Designing a nanobody against D,D-heptose 1,7-bisphosphate phosphatase

The target is D,D-heptose 1,7-bisphosphate phosphatase: MADKISAVFLDRDGVVNKKIEMDYVKKWDEFEFLPDAISAIKLINDKNIPVYLITNQSGIGRGKMTQKALDIVHQKMGGALAKEGAHIDEIFVCPHAPEDNCDCRKPKPGLLLQAKEKYPEIDFKNSWFIGDSQIDVEAGKAVGCRTYLLKTSESLMKVVESLNL

The starting binder is this nanobody, with each chain numbered sequentially as shown: QVQLQESGGGLVQAGGSLRLSCAASGSISDDYKNGWYRQAPGKQRELLASIVNGINKRYADSVKDRFTISRDNAKNTVYLQINSLKPEDTAVYYCNSRDLYTASSNDDYWGQGTQVTVSS

Folding the sequences together gives this model.
Amino acid sequence: MADKISAVFLDRDGVVNKKIEMDYVKKWDEFEFLPDAISAIKLINDKNIPVYLITNQSGIGRGKMTQKALDIVHQKMGGALAKEGAHIDEIFVCPHAPEDNCDCRKPKPGLLLQAKEKYPEIDFKNSWFIGDSQIDVEAGKAVGCRTYLLKTSESLMKVVESLNL
Amino acid sequence: QVQLQESGGGLVQAGGSLRLSCAASGSISDDYKNGWYRQAPGKQRELLASIVNGINKRYADSVKDRFTISRDNAKNTVYLQINSLKPEDTAVYYCNSRDLYTASSNDDYWGQGTQVTVSS
Repeated sequence: MADKISAVFLDRDGVVNKKIEMDYVKKWDEFEFLPDAISAIKLINDKNIPVYLITNQSGIGRGKMTQKALDIVHQKMGGALAKEGAHIDEIFVCPHAPEDNCDCRKPKPGLLLQAKEKYPEIDFKNSWFIGDSQIDVEAGKAVGCRTYLLKTSESLMKVVESLNL
Repeated sequence: QVQLQESGGGLVQAGGSLRLSCAASGSISDDYKNGWYRQAPGKQRELLASIVNGINKRYADSVKDRFTISRDNAKNTVYLQINSLKPEDTAVYYCNSRDLYTASSNDDYWGQGTQVTVSS
């Protein structure tokens, strides 16, 4: 009996889209998909595995952008995904600055726990969390996910192909 | 902004079939996830099937061999074909629509439900 993967969790910045050093993606023209990110997401979709984003967006808490601005970025990201037959099943966002001491900001697992609360069928020990930072690995390990630390030299597509999905 | 109306429920003998329809006001196209749920008396609401992009379909294990979800974009309608019905399938069936990319807590839309009753 092959292991059945329950879900794939992805960080957004540095995994789906190009990270902006020392700043935030605040509007659509600042968002750039990383190579093969759309096709990697489509591959997961085609296996009927839900894909969730788990993202810290402290630009909101620091007053550098609004939740509405983030929603517009995500709606346009969704349109680009749909053109290729891909989708993300839900996006979980922590809007807080680090100094707010919230429960949801990675490396705390609060966003993953919100996902489990909404989708009780999620089985963390049969789920992957792919992120580009140690805070992603820590958050995933705190709930018992399998974790992958994506290197800047790696394609998300090649990583997803190498996983036992 | 989206209103959903289910239809197609009713009384059916065990082993029978029904096609449930969920007509939407407003767009439910490629940016939406559509689902069918059911709730039997005294039970929690249970996700049965979902569809994204008109093509990515998922089913609960309990129904995957008997139920089929589909979407007709031209009619703005989502269907659930429910076959080989059992008395245990008796419930109110609800459709759901959700904008995939909005973080708002009010982004889920629900219909009023349609009763399915399966006689033994």

All structures and outcomes here are computed, and none is measured in an experiment.

1. In which direction do the binder swaps D31->T, N56->D and Y101->N push predicted binding? D31 grazes target G78 and G79, and N56 hydrogen-bonds to target H87. Y101 lies against a target helix at H74, Q75, M77, G78 and L81, and hydrogen-bonds to the backbone of target I88. Predicted binding goes down, and the variant has no reliable pose. Losing the tyrosine ring is a plausible cause, though any of the three swaps could contribute. The starting design remains the template, the best design so far, on which each trial builds.

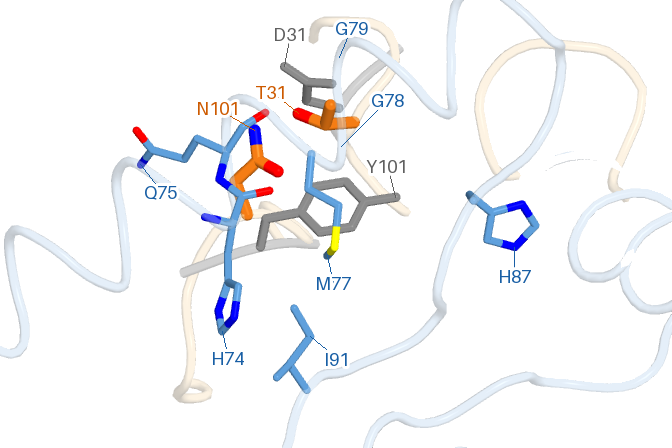
Y101->N and D31->T laid onto the template's pose near target H74, Q75, G78 and G79, with old side chains gray, new ones orange and target residues blue. Here and below, any dashes link polar atoms that lie close in one sampled model; some don't hold up in repeat predictions, and the text doesn't count them.

2. Do K57->P, L100->Y and Y101->L hurt or help? Binder K57 brushes target N48, L100 rests on target D89, and Y101 sits against the target helix. They are predicted to hurt, so the template stays. No dependable pose emerges. Leucine cannot make tyrosine's hydrogen bond, but a backbone-constraining proline or extra bulk at position 100 could also be responsible.

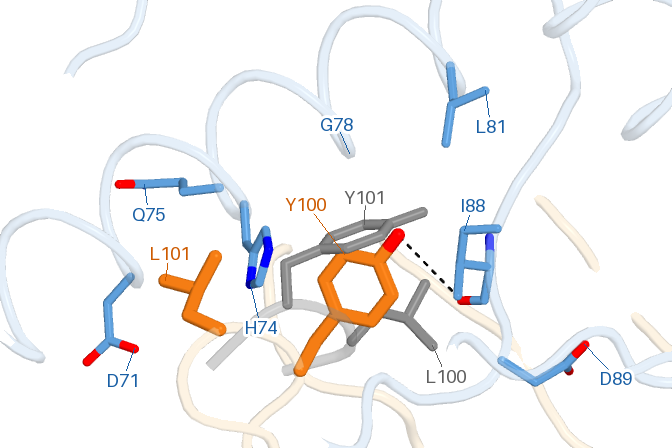
Y101->L and L100->Y with target H74, Q75, I88 and D89.

3. With K33->V, N56->T and Y101->T, is the binder expected to become less sticky? K33 forms a salt bridge with target D89, N56 bonds to target H87, and Y101 spans the target's helix and I88 backbone. Yes, it is predicted to be less sticky, and the swaps are dropped. Its placement is uncertain, but valine has no charge to pair with target D89 and threonine is much shorter than tyrosine, so either loss may matter.

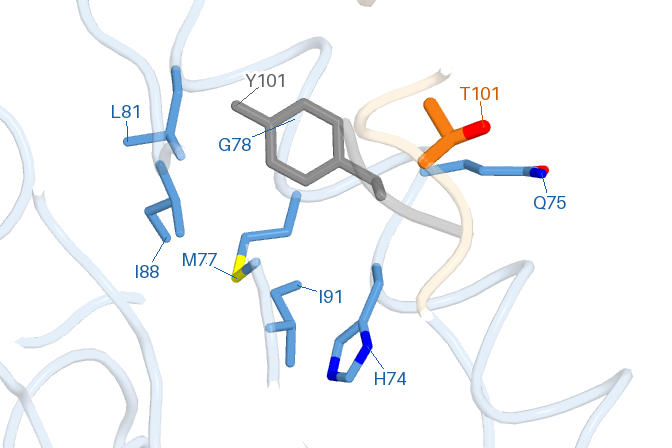
Y101->T laid onto the template's pose beside target H74, Q75, M77 and I88.

4. Is R98->K worth synthesizing, judging by its predicted binding? In the binder's CDR3 loop, R98 forms a salt bridge with target E90, hydrogen-bonds to the backbone of target D89 and sits near the positive charge of target K118. Likely yes: predicted binding improves, and this becomes the template. Lysine keeps the packing and salt bridge with target E90, loses the backbone bond and remains close to target K118. These contacts do not explain the gain, though they suggest that the backbone bond is dispensable.

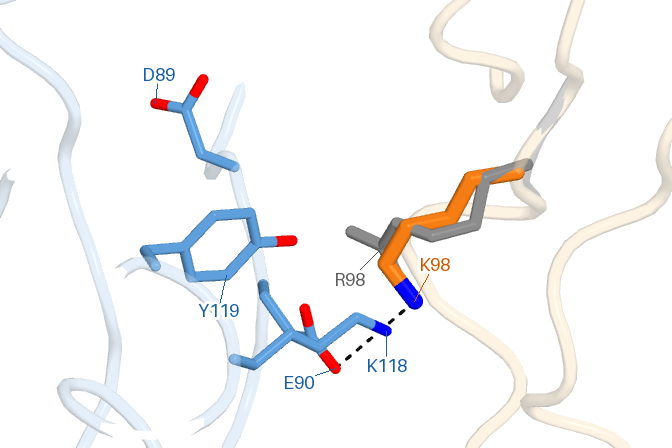
R98->K with target D89, E90, K118 and Y119.

5. Which way does N106->D move computed binding? This CDR3 asparagine has no lasting contact with the target. Predicted binding falls sharply, and the template keeps N106. The variant has no trustworthy pose, and no lost contact accounts for that. One possibility is that added negative charge suits neither the loop's shape nor a target surface that already carries D71, D89 and E90.

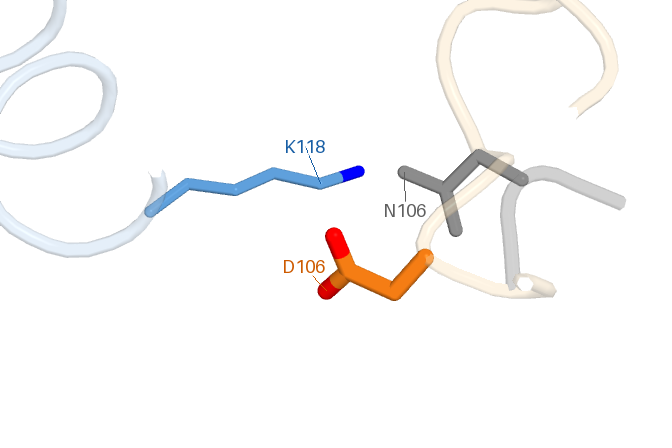
N106->D with target K118.

6. Does R58->M help or hurt? Binder R58, in CDR2, leans on target N48 and P50 and forms a salt bridge with target D89. It is predicted to hurt badly, so arginine stays. The variant cannot be placed with confidence. Methionine offers a long, flexible chain but no charge or comparable hydrogen bonding, which suggests that the pairing with target D89 is what matters here.

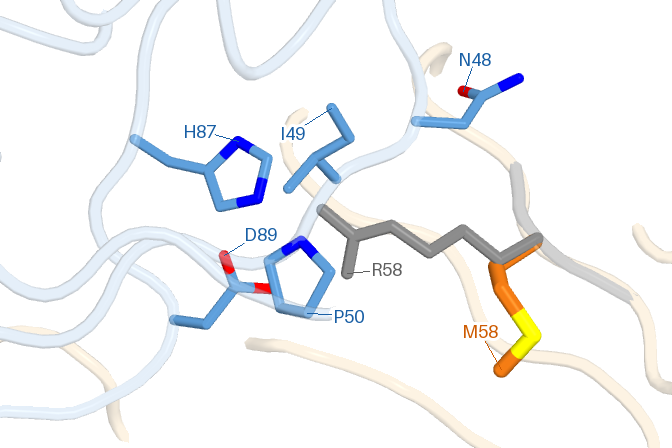
R58->M laid onto the template's pose near target N48, P50 and D89.

7. Is Y101->W predicted to make the binder less sticky? In the template, Y101 nestles among target H74, Q75, M77, G78, L81 and I88, bonding to the backbone of the last. Yes, far less sticky in the prediction, and the swap is discarded. No convincing pose is found. Because this swap comes alone, it indicates that being aromatic is not enough: tryptophan may be too wide for the site, and it lacks tyrosine's hydroxyl.

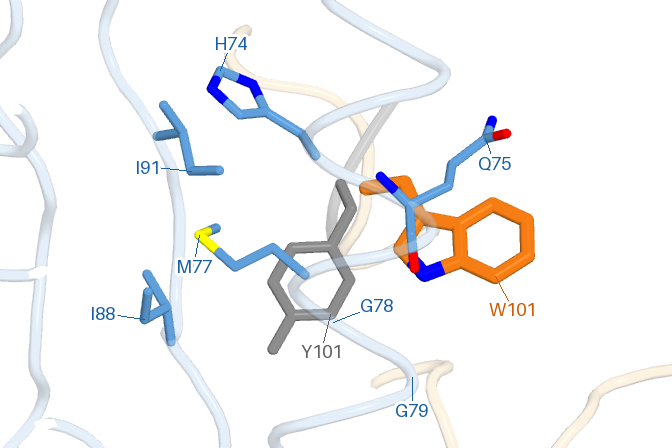
Y101->W laid onto the template's pose among target H74, M77, G78 and I88.

8. Going by predicted affinity, would T102->D with S104->G be worth making? Binder T102 touches target D71 and hydrogen-bonds to target Q75, while S104 touches target Q67 and hydrogen-bonds to target D71. No, it is expected to bind far worse, and the template stands. With no reliable pose, two explanations remain open. Aspartate could repel target D71, while glycine removes a hydroxyl and may loosen the loop.

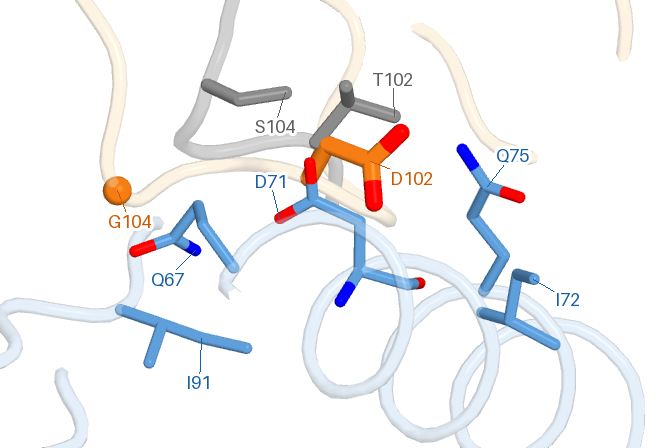
T102->D and S104->G laid onto the template's pose near target Q67, D71 and Q75.

9. Where do D99->S and Y101->H send modelled binding? Binder D99 has no regular partner on the target, whereas Y101 meets the target's helix and I88 backbone. Predicted binding drops steeply, so neither swap is kept. The pose is unresolved. Histidine's smaller ring probably cannot match tyrosine's reach, although the swap at position 99 may contribute too.

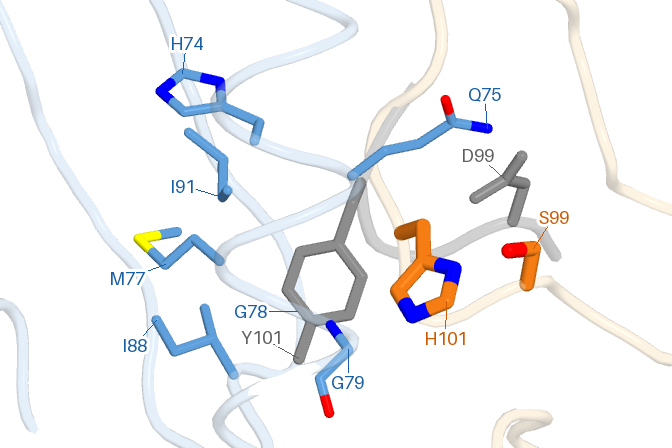
Y101->H and D99->S with target H74, Q75, G78 and I88.

10. Do D31->M, A103->G and D108->I help the binder or hurt it? In this template D31 makes no consistent contact, the backbone of A103 hydrogen-bonds to target D71, and D108 forms a salt bridge with target K118. They hurt predicted binding greatly and are set aside. No firm pose results. The loss of the salt bridge and a floppier CDR3 are both candidate causes, and this trial cannot separate them.

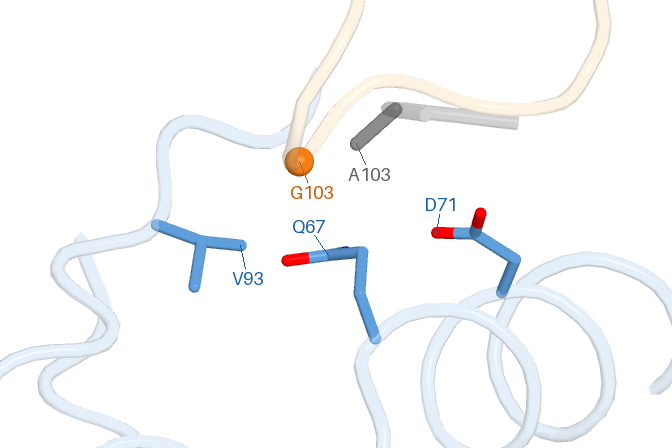
A103->G with target Q67, D71 and V93.

11. Is the binder expected to be less sticky with L100->Q and D108->S? L100 rests against target H87 and D89, and D108 pairs with target K118. Yes, it is predicted to be much less sticky, leaving the template unchanged. The variant has no settled pose. As in trial 10, the negative partner for target K118 is gone, which hints that it matters, but making position 100 polar could also be costly.

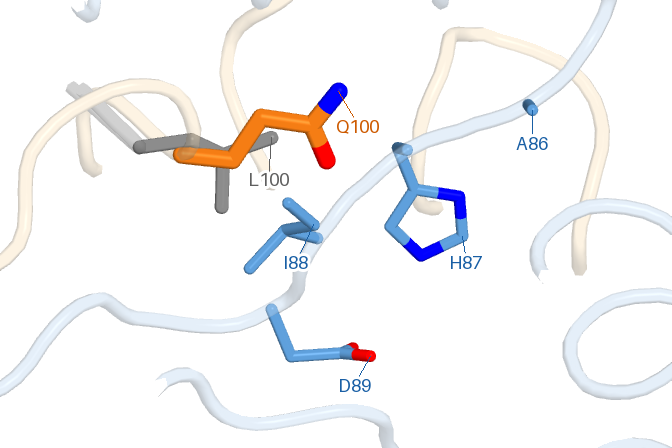
L100->Q laid onto the template's pose beside target H87 and D89.

12. Does predicted binding make T102->I with A103->S worth synthesizing? Binder T102 touches target D71 and bonds to target Q75, and the backbone of A103 bonds to target D71. Probably not: predicted binding is about the same, so the template stays. I102 lies against target D71 and Q75 without a hydrogen bond, while S103 trades the backbone bond for a bond to target Q67. The gains and losses may roughly cancel.

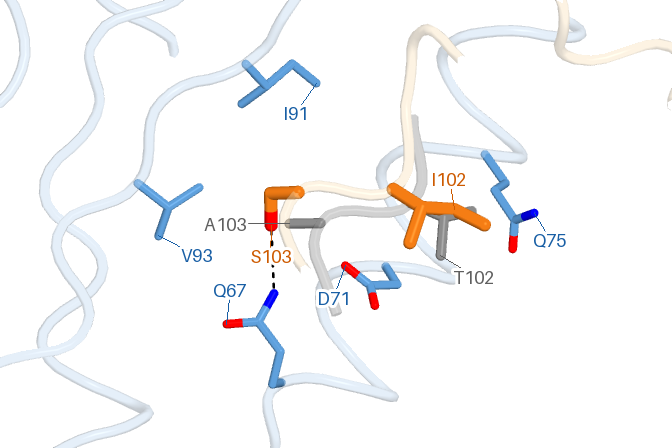
A103->S and T102->I with target Q67, D71 and Q75.

13. In which direction do K33->R and A103->T push computed binding? K33, in the binder's CDR1, forms a salt bridge with target D89, and A103 offers only its backbone bond to target D71. Predicted binding goes up, and both swaps enter the template. R33 keeps the salt bridge and adds hydrogen bonds to target Y119 and the backbone of target D89. T103 keeps its backbone bond, adds hydrogen bonds to target Q67 and D71, and touches target I91. Arginine's broad tip can reach several partners, and threonine supplies both a hydroxyl and a methyl group, so either swap or both may drive the gain.

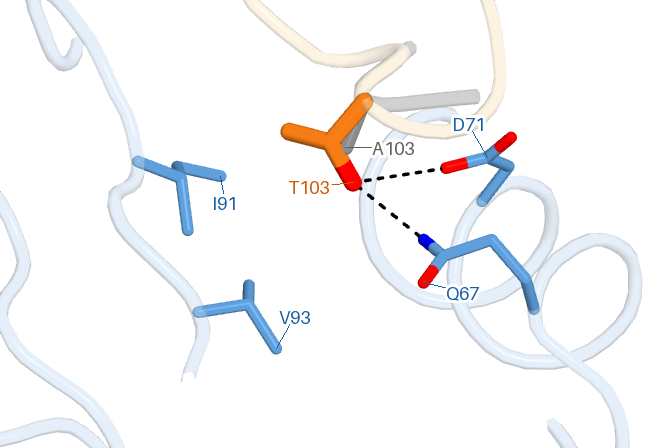
A103->T with target Q67, D71, I91 and V93.

14. Do D31->L, D99->N and T102->I hurt or help? Binder D31 skims target Q75, G78 and G79, D99 has no stable contact, and T102 touches target D71 and bonds to target Q75. They are predicted to help, and all three join the template. L31 settles against target Q75 and G78, I102 against target D71 and Q75, and N99 just reaches target Q75. Elsewhere, binder R33 loses its salt bridge with target D89, and binder R58 loses its contacts with target N48 and H87. Better nonpolar coverage of the helix and the removal of two negative charges may outweigh those losses, but no single swap can take the credit.

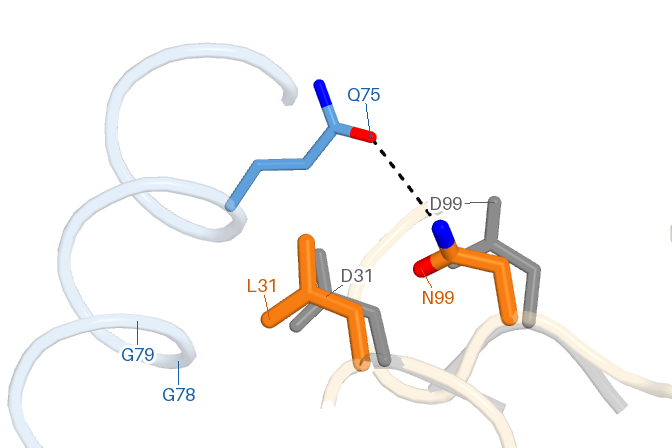
D31->L and D99->N with target Q75, G78 and G79.

15. Is V52->L expected to leave the binder less sticky? V52, in CDR2, sits against target H87. Yes, it is predicted to be less sticky, so valine stays. Leucine still touches target H87, and binder Y101 gains packing against target I88. However, binder N53 loses its bond to the backbone of target A86, and binder N56 no longer rests on target H87. The longer side chain probably nudges its CDR2 neighbors out of place.

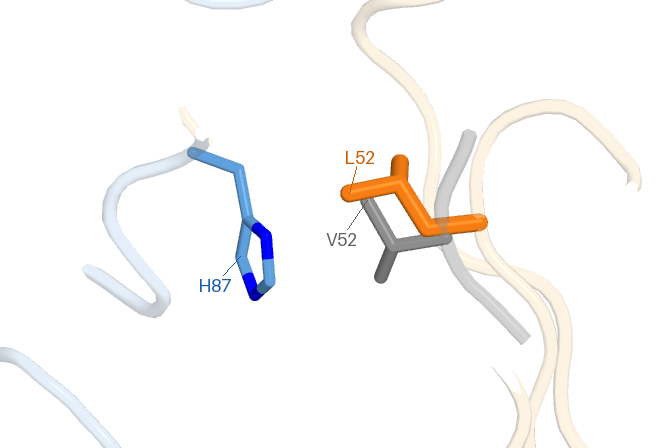
V52->L with target H87.

The best design overall comes from trial 14 and is predicted to bind far better than the start. It carries D31->L, K33->R, R98->K, D99->N, T102->I and A103->T.

Its sequence is: QVQLQESGGGLVQAGGSLRLSCAASGSISDLYRNGWYRQAPGKQRELLASIVNGINKRYADSVKDRFTISRDNAKNTVYLQINSLKPEDTAVYYCNSKNLYITSSNDDYWGQGTQVTVSS

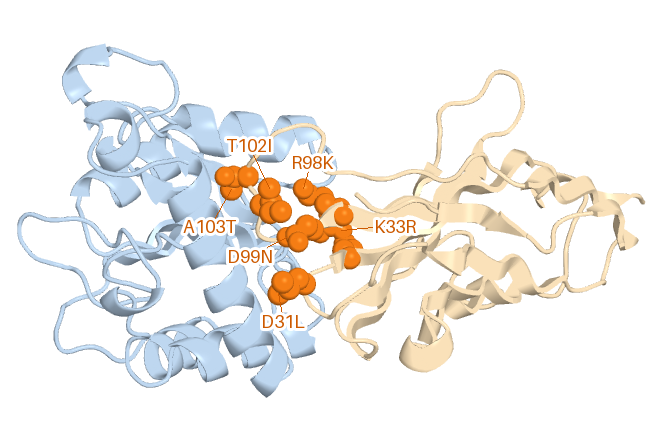
The whole final complex, with the target pale blue, the binder pale orange and side chains that differ from the start as orange spheres.

Along the target helix, the predictions favor a tyrosine at binder position 101, covering target H74, Q75, M77 and G78 and bonding to the backbone of target I88. Every variant replacing it fares worse, though only tryptophan is tried alone. Around it, the favored combination has nonpolar L31 and I102 against the helix, and T103 bonding to target Q67 and D71 while touching target I91 and V93.

At the target's acidic D89 and E90, the predictions favor positive binder side chains: arginine at 58 and lysine at 98 for salt bridges, and arginine at 33 for hydrogen bonds. Near target H87, they favor a compact valine at binder position 52, with N53, N56 and L100 left in place. They argue against extra bulk at binder positions 52 and 101, losing the charge at 58, and aspartate at 106. With less certainty, since these swaps come in groups, they also argue against aspartate at 102, glycine at 103 or 104, and replacing binder D108.